# Minibinder design against the chaperone Skp

The target was the outer membrane chaperone Skp from Bacteroidota.

Target sequence: MKKIFTVLTLAAGLLFAGGANAQSKFGYISVDNVVGLMPETAKLDSLLERYQADSINPQYAQIVSLYQYKDSVYRDSIKTPPAVRKQIEQELPTLIYQIQNWQQIVNQAIEAKQNELLAPIYKKVYDAIKLVAKEKGYTHVLSKESLLVAPEADDMILLVAAKLKINIPKPAGK

Starting binder sequence: SSYWNSPAYQSAMQELNSIFVRFLRDGEEPSLEELERPLAGMPGSEAAFFFELMRKLIEDRRRR

Computed backbone of the complex, before any changes:
Amino acid sequence: MKKIFTVLTLAAGLLFAGGANAQSKFGYISVDNVVGLMPETAKLDSLLERYQADSINPQYAQIVSLYQYKDSVYRDSIKTPPAVRKQIEQELPTLIYQIQNWQQIVNQAIEAKQNELLAPIYKKVYDAIKLVAKEKGYTHVLSKESLLVAPEADDMILLVAAKLKINIPKPAGK
Amino acid sequence: SSYWNSPAYQSAMQELNSIFVRFLRDGEEPSLEELERPLAGMPGSEAAFFFELMRKLIEDRRRR
Repeated sequence: MKKIFTVLTLAAGLLFAGGANAQSKFGYISVDNVVGLMPETAKLDSLLERYQADSINPQYAQIVSLYQYKDSVYRDSIKTPPAVRKQIEQELPTLIYQIQNWQQIVNQAIEAKQNELLAPIYKKVYDAIKLVAKEKGYTHVLSKESLLVAPEADDMILLVAAKLKINIPKPAGK
Repeated sequence: SSYWNSPAYQSAMQELNSIFVRFLRDGEEPSLEELERPLAGMPGSEAAFFFELMRKLIEDRRRR
């Protein structure tokens, strides 16, 4: 009788202690929605327009002007030494290839620049989510986009927006 | 969607680039109408940039 009670008491104590240390609190949020509301994100289009105007378009001008210059030097068979003409003959196909594929080069450069500009914005949002999770006792924060059904009260967007000092547009009728 | 991702912008840039390639490689000078067509869908400063670039290329080539 006493040995059986001792075993049950220890097992109950282990289950009780384990239960107290294993409790989970789940929150969720759309990181993309919060990023889309950041003031920095509103500037993205103008920053990319300036990047194209200040960096990309001048590079196109340099390449097309360089092609025309080298082509003119190549065609001057009187003043241009044979060794220089041979080198230019090898360079012109590379330049024209770059010009012909320029749209693809631009698309890749703009995408890379957009990702560069977005990275610190995403980091700021993730850091705010981590702070809110610590303050409110969330053990796990899930992506809203991966959830089929969840309580509206577990959406962290208002708490995170307050931490970031941004306004969330109110739905009509609330 | 952003301006540079639009089908209209991509189509305009392809047409413009073809105009530059034909000029550089084949010596085909575009008419004003041909050049202005792809530029019409661009922001004014960008349109001016490419217009002046082509004008300078034509002028430089004619000096030879």

All structures and binding effects described here are model predictions, and none was measured in an experiment.

Mutant 1. W4T was predicted to be indistinguishable from the starting binder, which remained the working design. Trp4, in the binder's N-terminal loop, had lain against target Asp45, Leu48, Glu49 and Ile110, whereas the much smaller threonine only grazed target Gln52 and Ile110. The broad footprint of the indole ring apparently contributed little.

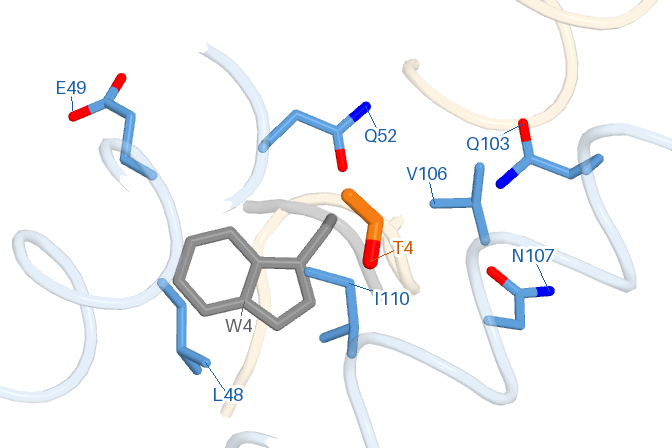
W4T near target Leu48, Glu49, Gln52 and Ile110, with the old side chain in gray, the new one in orange and target residues in blue. Throughout, dashed lines are the polar contacts of just the one model drawn; the text counts only contacts that most of the models share.

Mutant 2. With Q10M introduced, the binder was modelled as neither tighter nor weaker. Gln10, on the binder's first helix, had only brushed target Gln103 and Asn107, and methionine settled against Gln103. A nonpolar side chain probably had little to gain beside these polar amides, and the edit was not kept.

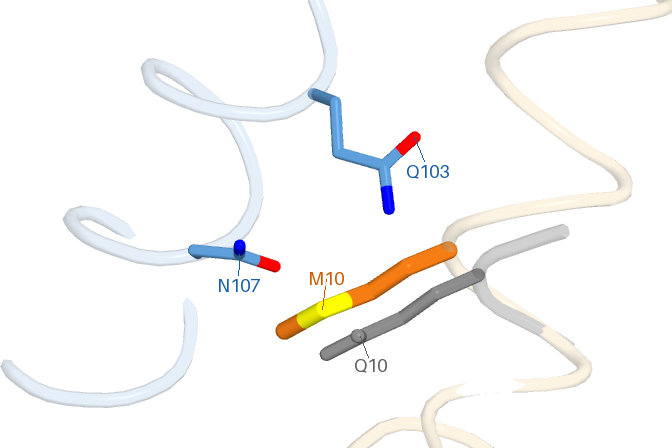
Q10M with target Gln103 and Asn107.

Mutant 3. The D60H mutant was built from the working design and was computed to be neither the stronger nor the weaker binder. On the binder's third helix, histidine rested against target Gln68, which Asp60 had scarcely reached. Neither the closer contact nor the loss of negative charge appeared to matter, so Asp60 stayed.

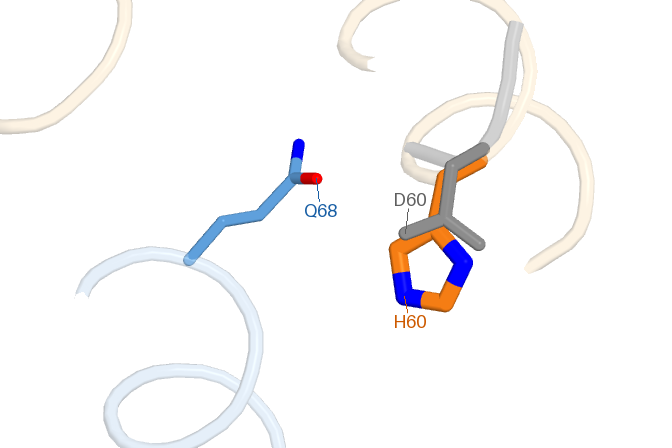
D60H with target Gln68.

Mutant 4. The predicted affinity of Q10L came out even with the working design. Like methionine, leucine leaned on target Gln103. Elsewhere, binder Val21 picked up target Ile96 and binder Trp4 let go of target Asp45. Another hydrophobic residue at position 10 had added contact without evident benefit, and it too was set aside.

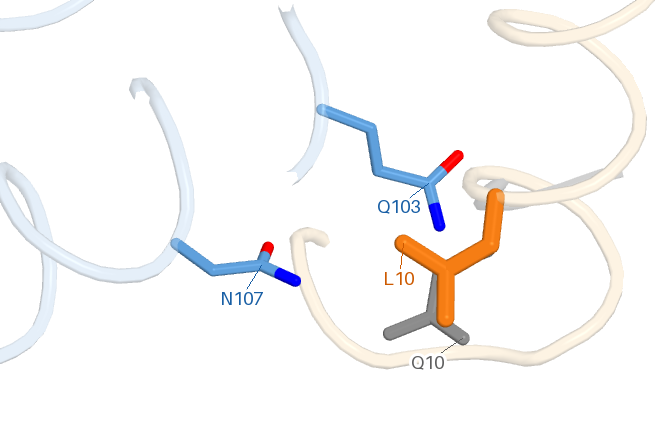
Q10L with target Gln103 and Asn107.

Mutant 5. The modelled grip of M13T/L24W loosened drastically, and the binder could no longer be placed on the target with confidence. Both edits lay on the binder's first helix, where Met13 had only skimmed target Gln103 but Leu24 had nestled among target Val64, Tyr67 and Gln68. Tryptophan may have been too bulky for that site, although threonine, which favors a helix less than methionine does, could also have contributed. Neither edit was kept.

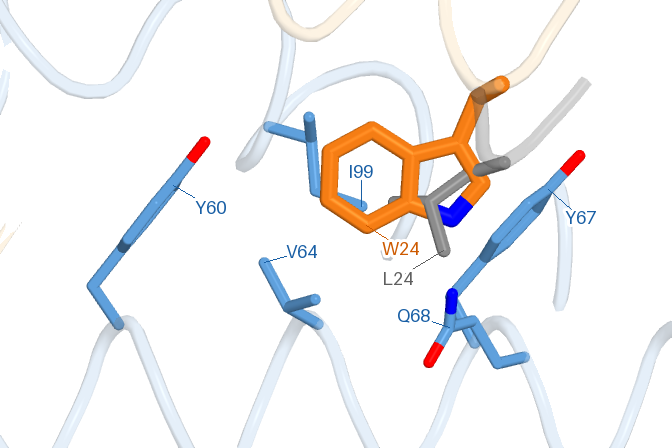
L24W among target Tyr60, Val64, Tyr67, Gln68 and Ile99.

Mutant 6. F49Y/L53I was expected to associate with the target as readily as the working design. On the binder's third helix, Tyr49 preserved the phenylalanine's contacts with target Asn57 and Ala61 and added Pro58. Ile53 kept Ala61 but lost target Tyr60 and Val64, which binder Met13 and Phe20, respectively, now met. Neighboring side chains may have made up for the change in shape. The pair was not carried forward.

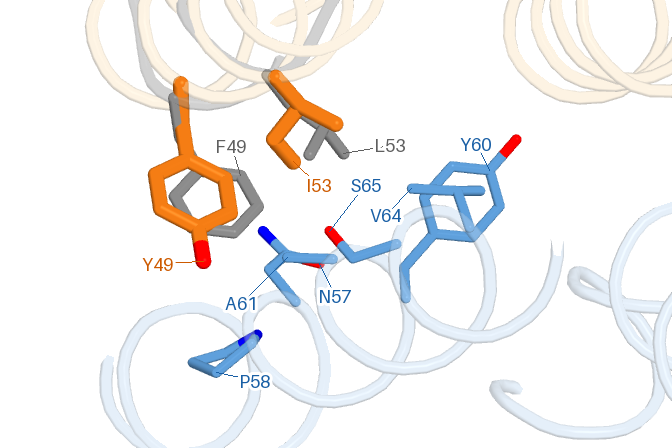
F49Y/L53I with target Asn57, Pro58, Tyr60, Ala61 and Val64.

Mutant 7. E46Q was predicted to bind more tightly and became the working design. Glu46, on the binder's third helix, had hydrogen-bonded to target Gln52, and the glutamine bonded to target Asn57 instead. Binder Trp4 shifted from target Ile110 to Gln52, and binder Val21 gained target Ile96. An amide can donate as well as accept hydrogen bonds, and shedding the charge may also have suited a target helix that carries the acidic Asp45 and Glu49.

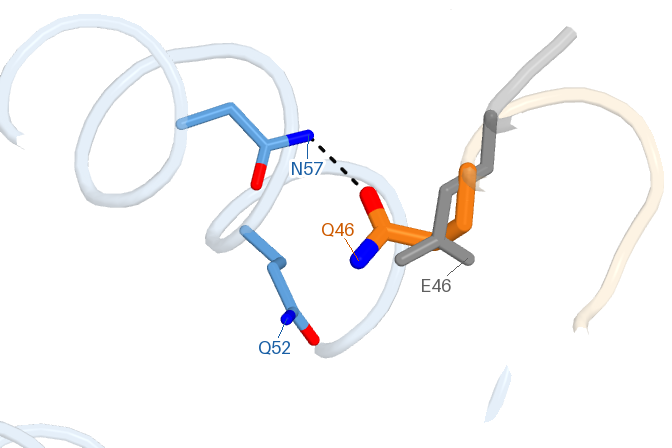
E46Q with target Gln52 and Asn57.

Mutant 8. Once F49I was introduced, the binder became far weaker in the model, and the edit was rejected. Binder Phe49 had covered target Asn57 and Ala61, but isoleucine made no lasting contact with the target. Binder Asn17 also lost its packing against target Tyr60, and a new hydrogen bond from binder Arg61 to target Gln68 did not compensate. Since tyrosine had been tolerated in mutant 6, position 49 seemed to need the reach and flat face of a ring more than hydrophobicity alone.

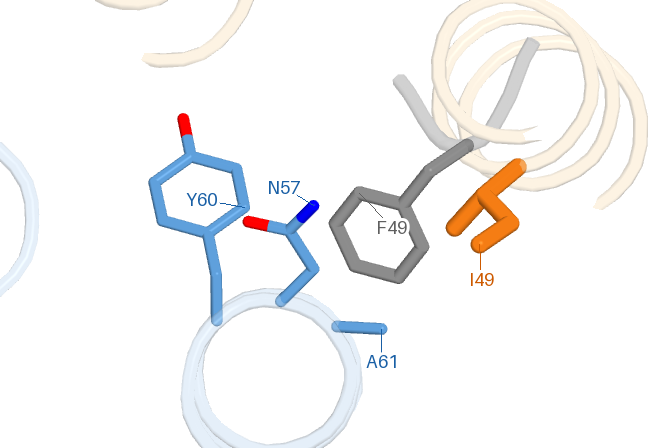
F49I with target Asn57, Tyr60 and Ala61.

Mutant 9. Built from the working design, S1T/L24E was computed to be by far the weaker binder, with no reliable bound arrangement, and was dropped. Ser1, at the tip of the binder, had made no persistent target contact. The likelier cause was therefore the glutamate replacing Leu24, which would bring a charge against the nonpolar surfaces of target Val64 and Tyr67, though the edits were not tested separately.

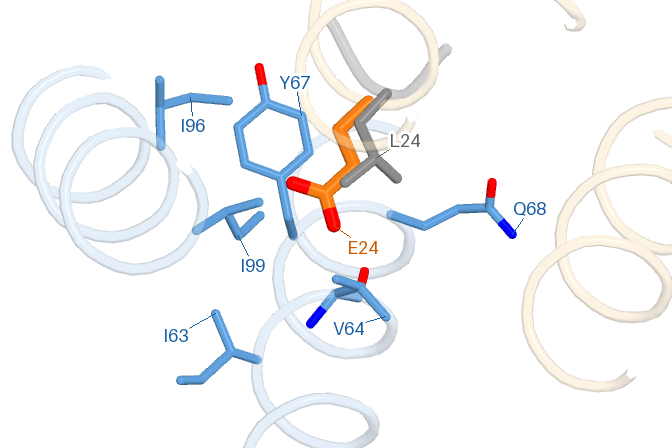
L24E, with the mutant laid onto the earlier design's pose, near target Val64, Tyr67, Gln68 and Ile99.

Mutant 10. The predicted affinity of L24M/Q46M came out far behind, and the working design stood. Binder Met24 still touched target Val64 and Tyr67 and exchanged Gln68 for Ile99, while Met46 could not retain the hydrogen bond to target Asn57. Binder Asn17 and Val21 both lost packing against target Ile99, and Asn17 against Tyr60 too, although binder Gln10 gained hydrogen bonds to target Gln103 and Asn107. The lost amide at position 46, a resettling of the first helix around the flexible Met24, or both may have been responsible.

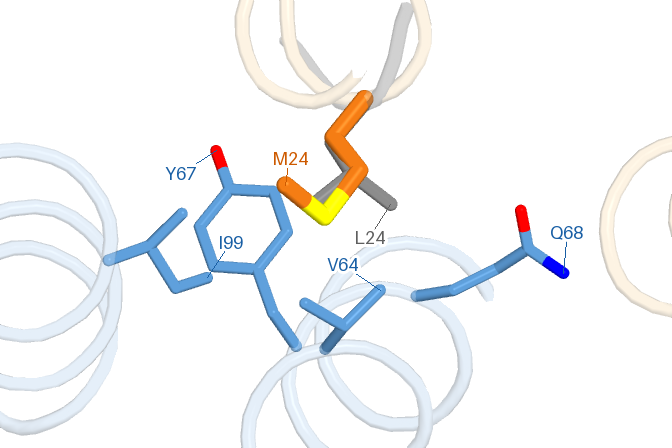
L24M with target Val64, Tyr67, Gln68 and Ile99.

Mutant 11. The modelled grip of W4Q/R25W neither tightened nor loosened. Binder Gln4 hydrogen-bonded to target Gln52 and touched Ile110, replacing the tryptophan's contacts with Leu48, Glu49 and Gln52. On the binder's first helix, where Arg25 had made only glancing contacts, Trp25 hydrogen-bonded to target Tyr67 and spread across Ile96, Ile99 and Gln100. Binder Val21 lost both of those isoleucines, so the new ring may simply have taken over surface that was already covered. Neither edit was retained.

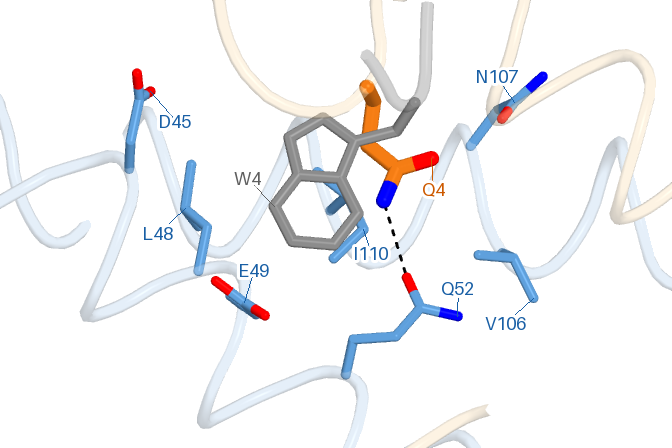
W4Q with target Leu48, Glu49, Gln52 and Ile110.

Mutant 12. N17F/V21A was expected to associate more readily than the working design, and replaced it. Binder Asn17 had hydrogen-bonded to target Tyr60 and the backbone of Ile99. Phenylalanine gave up those bonds and lay among target Tyr60, Gln100, Trp102 and Gln103, while the smaller Ala21, one helical turn away, kept target Ile96 and Gln100 but lost Ile99. A ring plausibly suited this partly aromatic site, with alanine perhaps making room, but the credit belonged to the pair. Elsewhere, binder Ser2 and Tyr3 gained hydrogen bonds to target Asp45 and Gln52, respectively, and binder Gln46 lost its bond to target Asn57.

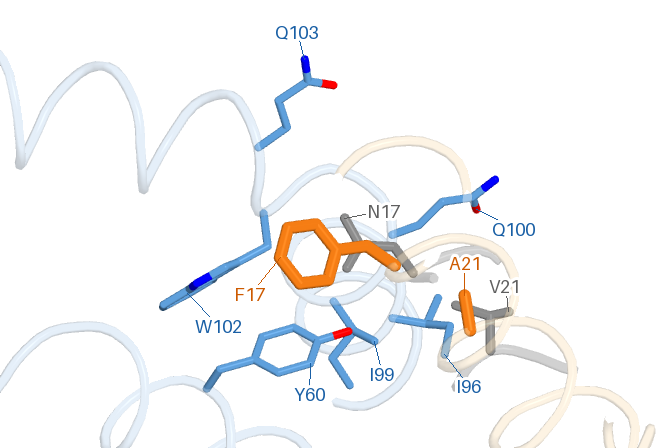
N17F/V21A among target Tyr60, Ile96, Ile99, Gln100, Trp102 and Gln103.

Mutant 13. P43Q/F49H was predicted to be on a par with the working design and was not adopted. In a binder loop, Gln43 touched target Glu49 as the proline had. Binder His49 lost target Ala61 but stayed against Asn57 and hydrogen-bonded to its backbone. Together with the tyrosine and isoleucine results, this suggested that position 49 needed a flat ring and could accept a polar one.

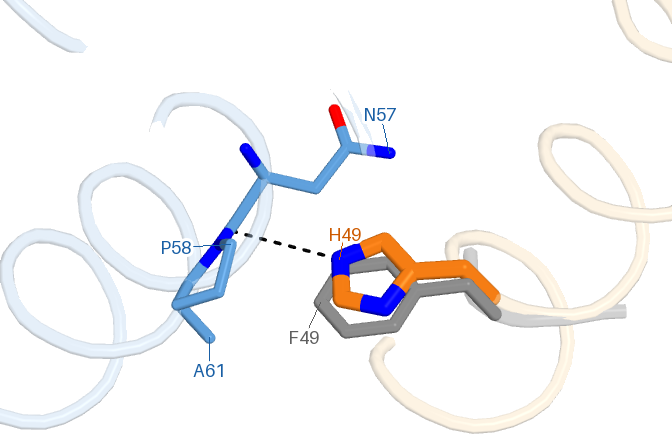
F49H with target Asn57, Pro58 and Ala61.

Mutant 14. With L32D/L57V in place, the binder became neither tighter nor weaker in the model. Position 32, on the binder's second helix, stayed clear of the target with either side chain. Binder Val57 kept the leucine's contact with target Val64 and its backbone hydrogen bond to Gln68, and also leaned on Gln68, so a shorter aliphatic residue seemed sufficient. Binder Arg61 came close to the like-charged target Arg75 without an evident net cost. The working design was unchanged.

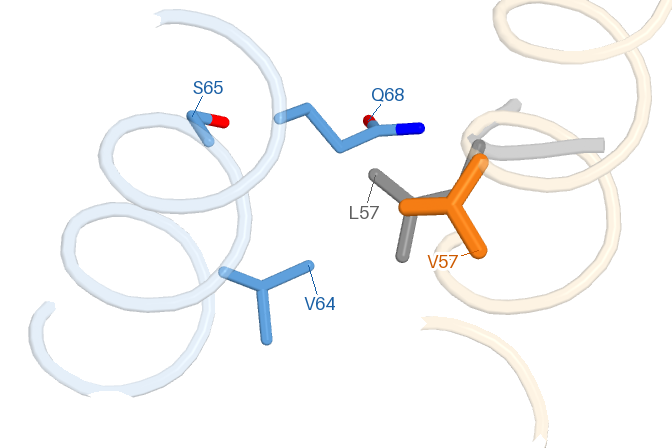
L57V with target Val64, Ser65 and Gln68.

Mutant 15. F17D, built from the working design, was computed to be the much weaker binder, had no dependable docked position and was discarded. The edit removed the binder's ring from among target Tyr60, Gln100, Trp102 and Gln103 and put a carboxylate in its place. The similarly sized but neutral asparagine had supported a modelled complex earlier, alongside Val21, so the cost of burying a charge probably added to the lost packing.

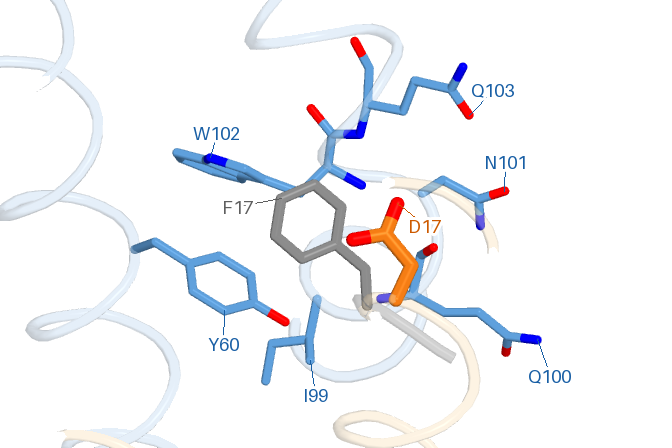
F17D, with the mutant laid onto the earlier design's pose, near target Tyr60, Gln100, Trp102 and Gln103.

Mutant 16. The predicted affinity of Q10M/L53Y came out behind, and neither edit was kept. In the working design, binder Gln10 now hydrogen-bonded to target Gln103 and Asn107, whereas methionine only grazed Asn107. Binder Tyr53 kept the leucine's contacts with target Tyr60, Ala61 and Val64 and bonded to the Ala61 backbone, but binder Tyr3 and Tyr9 lost their hydrogen bonds to target Gln52. The larger ring may have nudged the binder out of place. Q10M had been neutral in mutant 2, but Gln10 had lacked its bonds then, so either edit could have been costly here.

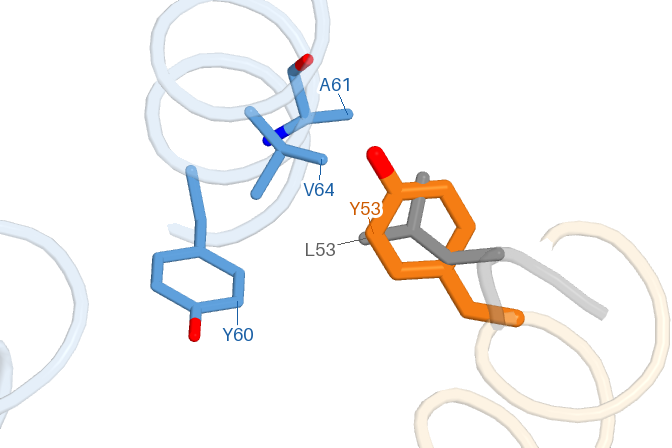
L53Y with target Tyr60, Ala61 and Val64.

Mutant 17. The modelled grip of W4L was neither firmer nor looser, and the tryptophan stayed. Binder Trp4 had by now come to lie against target Leu48, Ile110 and Gln114, and leucine retained only Ile110. As with threonine and glutamine before it, a smaller residue served about equally well, suggesting that this loop position was no anchor.

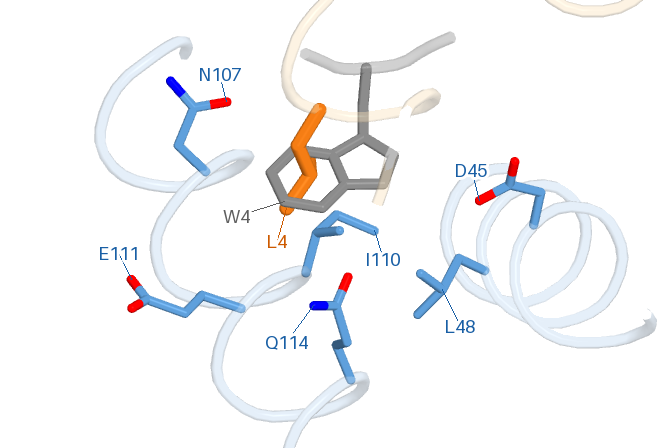
W4L with target Leu48, Ile110 and Gln114.

Mutant 18. N5R was expected to associate about as readily as the working design and was not carried forward. Asn5, in the same binder loop, had made no regular target contact, while the longer arginine reached target Gln114 and hydrogen-bonded to it. Binder Tyr3 and Trp4 also gained contacts with target Asp45 and Glu111, respectively. A bond at the edge of the interface, in competition with water, was probably worth little.

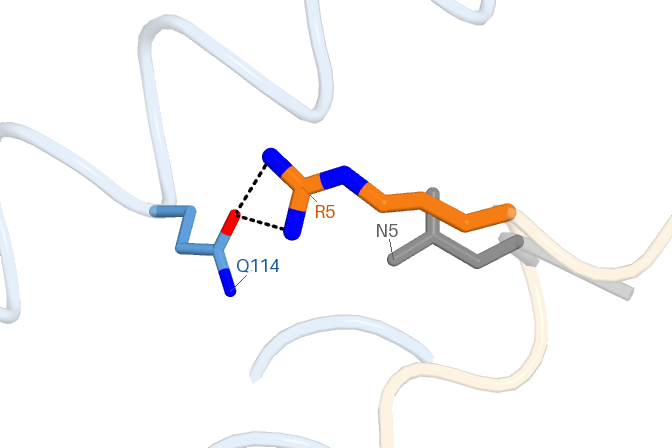
N5R with target Gln114.

Mutant 19. Q10S/F20L was predicted to bind more loosely than the working design and was rejected. Binder Ser10 kept the hydrogen bonding to target Gln103 but no longer reached Asn107. Binder Leu20 still met target Tyr60, though without the phenylalanine's aromatic face, and binder Tyr3 lost its bond to target Gln52. Either shortened side chain could have accounted for the decline.

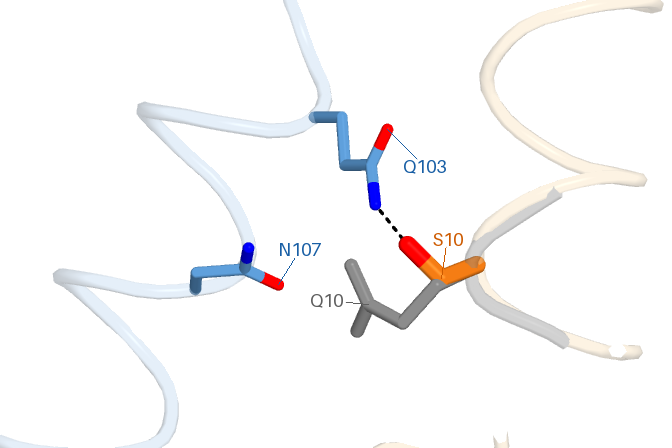
Q10S with target Gln103 and Asn107.

The best design overall was mutant 12, which carried N17F/V21A/E46Q relative to the start. It was predicted to bind better than the starting binder, with a confidently modelled interface.

Final binder sequence: SSYWNSPAYQSAMQELFSIFARFLRDGEEPSLEELERPLAGMPGSQAAFFFELMRKLIEDRRRR

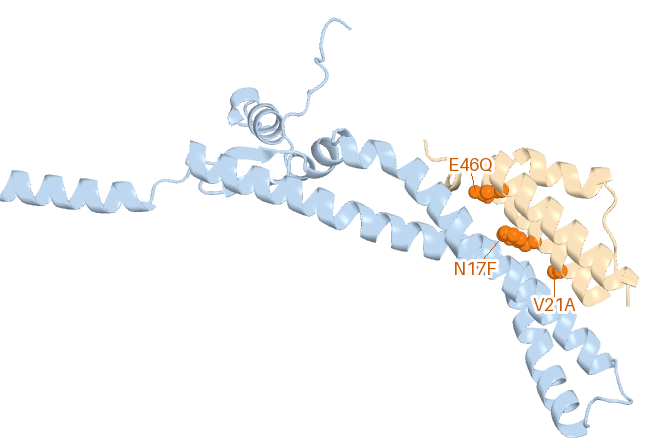
The whole final complex, with the target in pale blue, the binder in pale orange and the side chains that differ from the start as orange spheres.

The predictions favored a binder whose first and third helices presented aromatic and aliphatic side chains to the target surface around Tyr60, Ala61, Val64 and Ile99. The clearest preferences were for phenylalanine at binder position 17, beside target Tyr60 and Trp102 and paired with alanine at 21, and for a flat ring at binder position 49, against target Asn57. Leucine was the safest choice at binder position 24, against target Val64 and Tyr67, since every mutant that replaced it fared far worse, although each carried a second edit. Binder Phe20, Phe50, Leu53 and Leu57 completed this surface, with isoleucine tolerated at 53 and valine at 57 in paired edits.

Around that core, the predictions favored neutral amides facing the target's own amides. Glutamine was preferred to glutamate at binder position 46, where it hydrogen-bonded to target Gln52 in the final design, and binder Gln10 was worth keeping once it bridged target Gln103 and Asn107. They argued against aspartate at binder position 17 and isoleucine at 49 and, less directly, against charge or extra bulk at 24 and tyrosine at 53. Changes at the rim, including binder positions 4, 5, 25 and 60, offered no predicted gain even when they added contacts.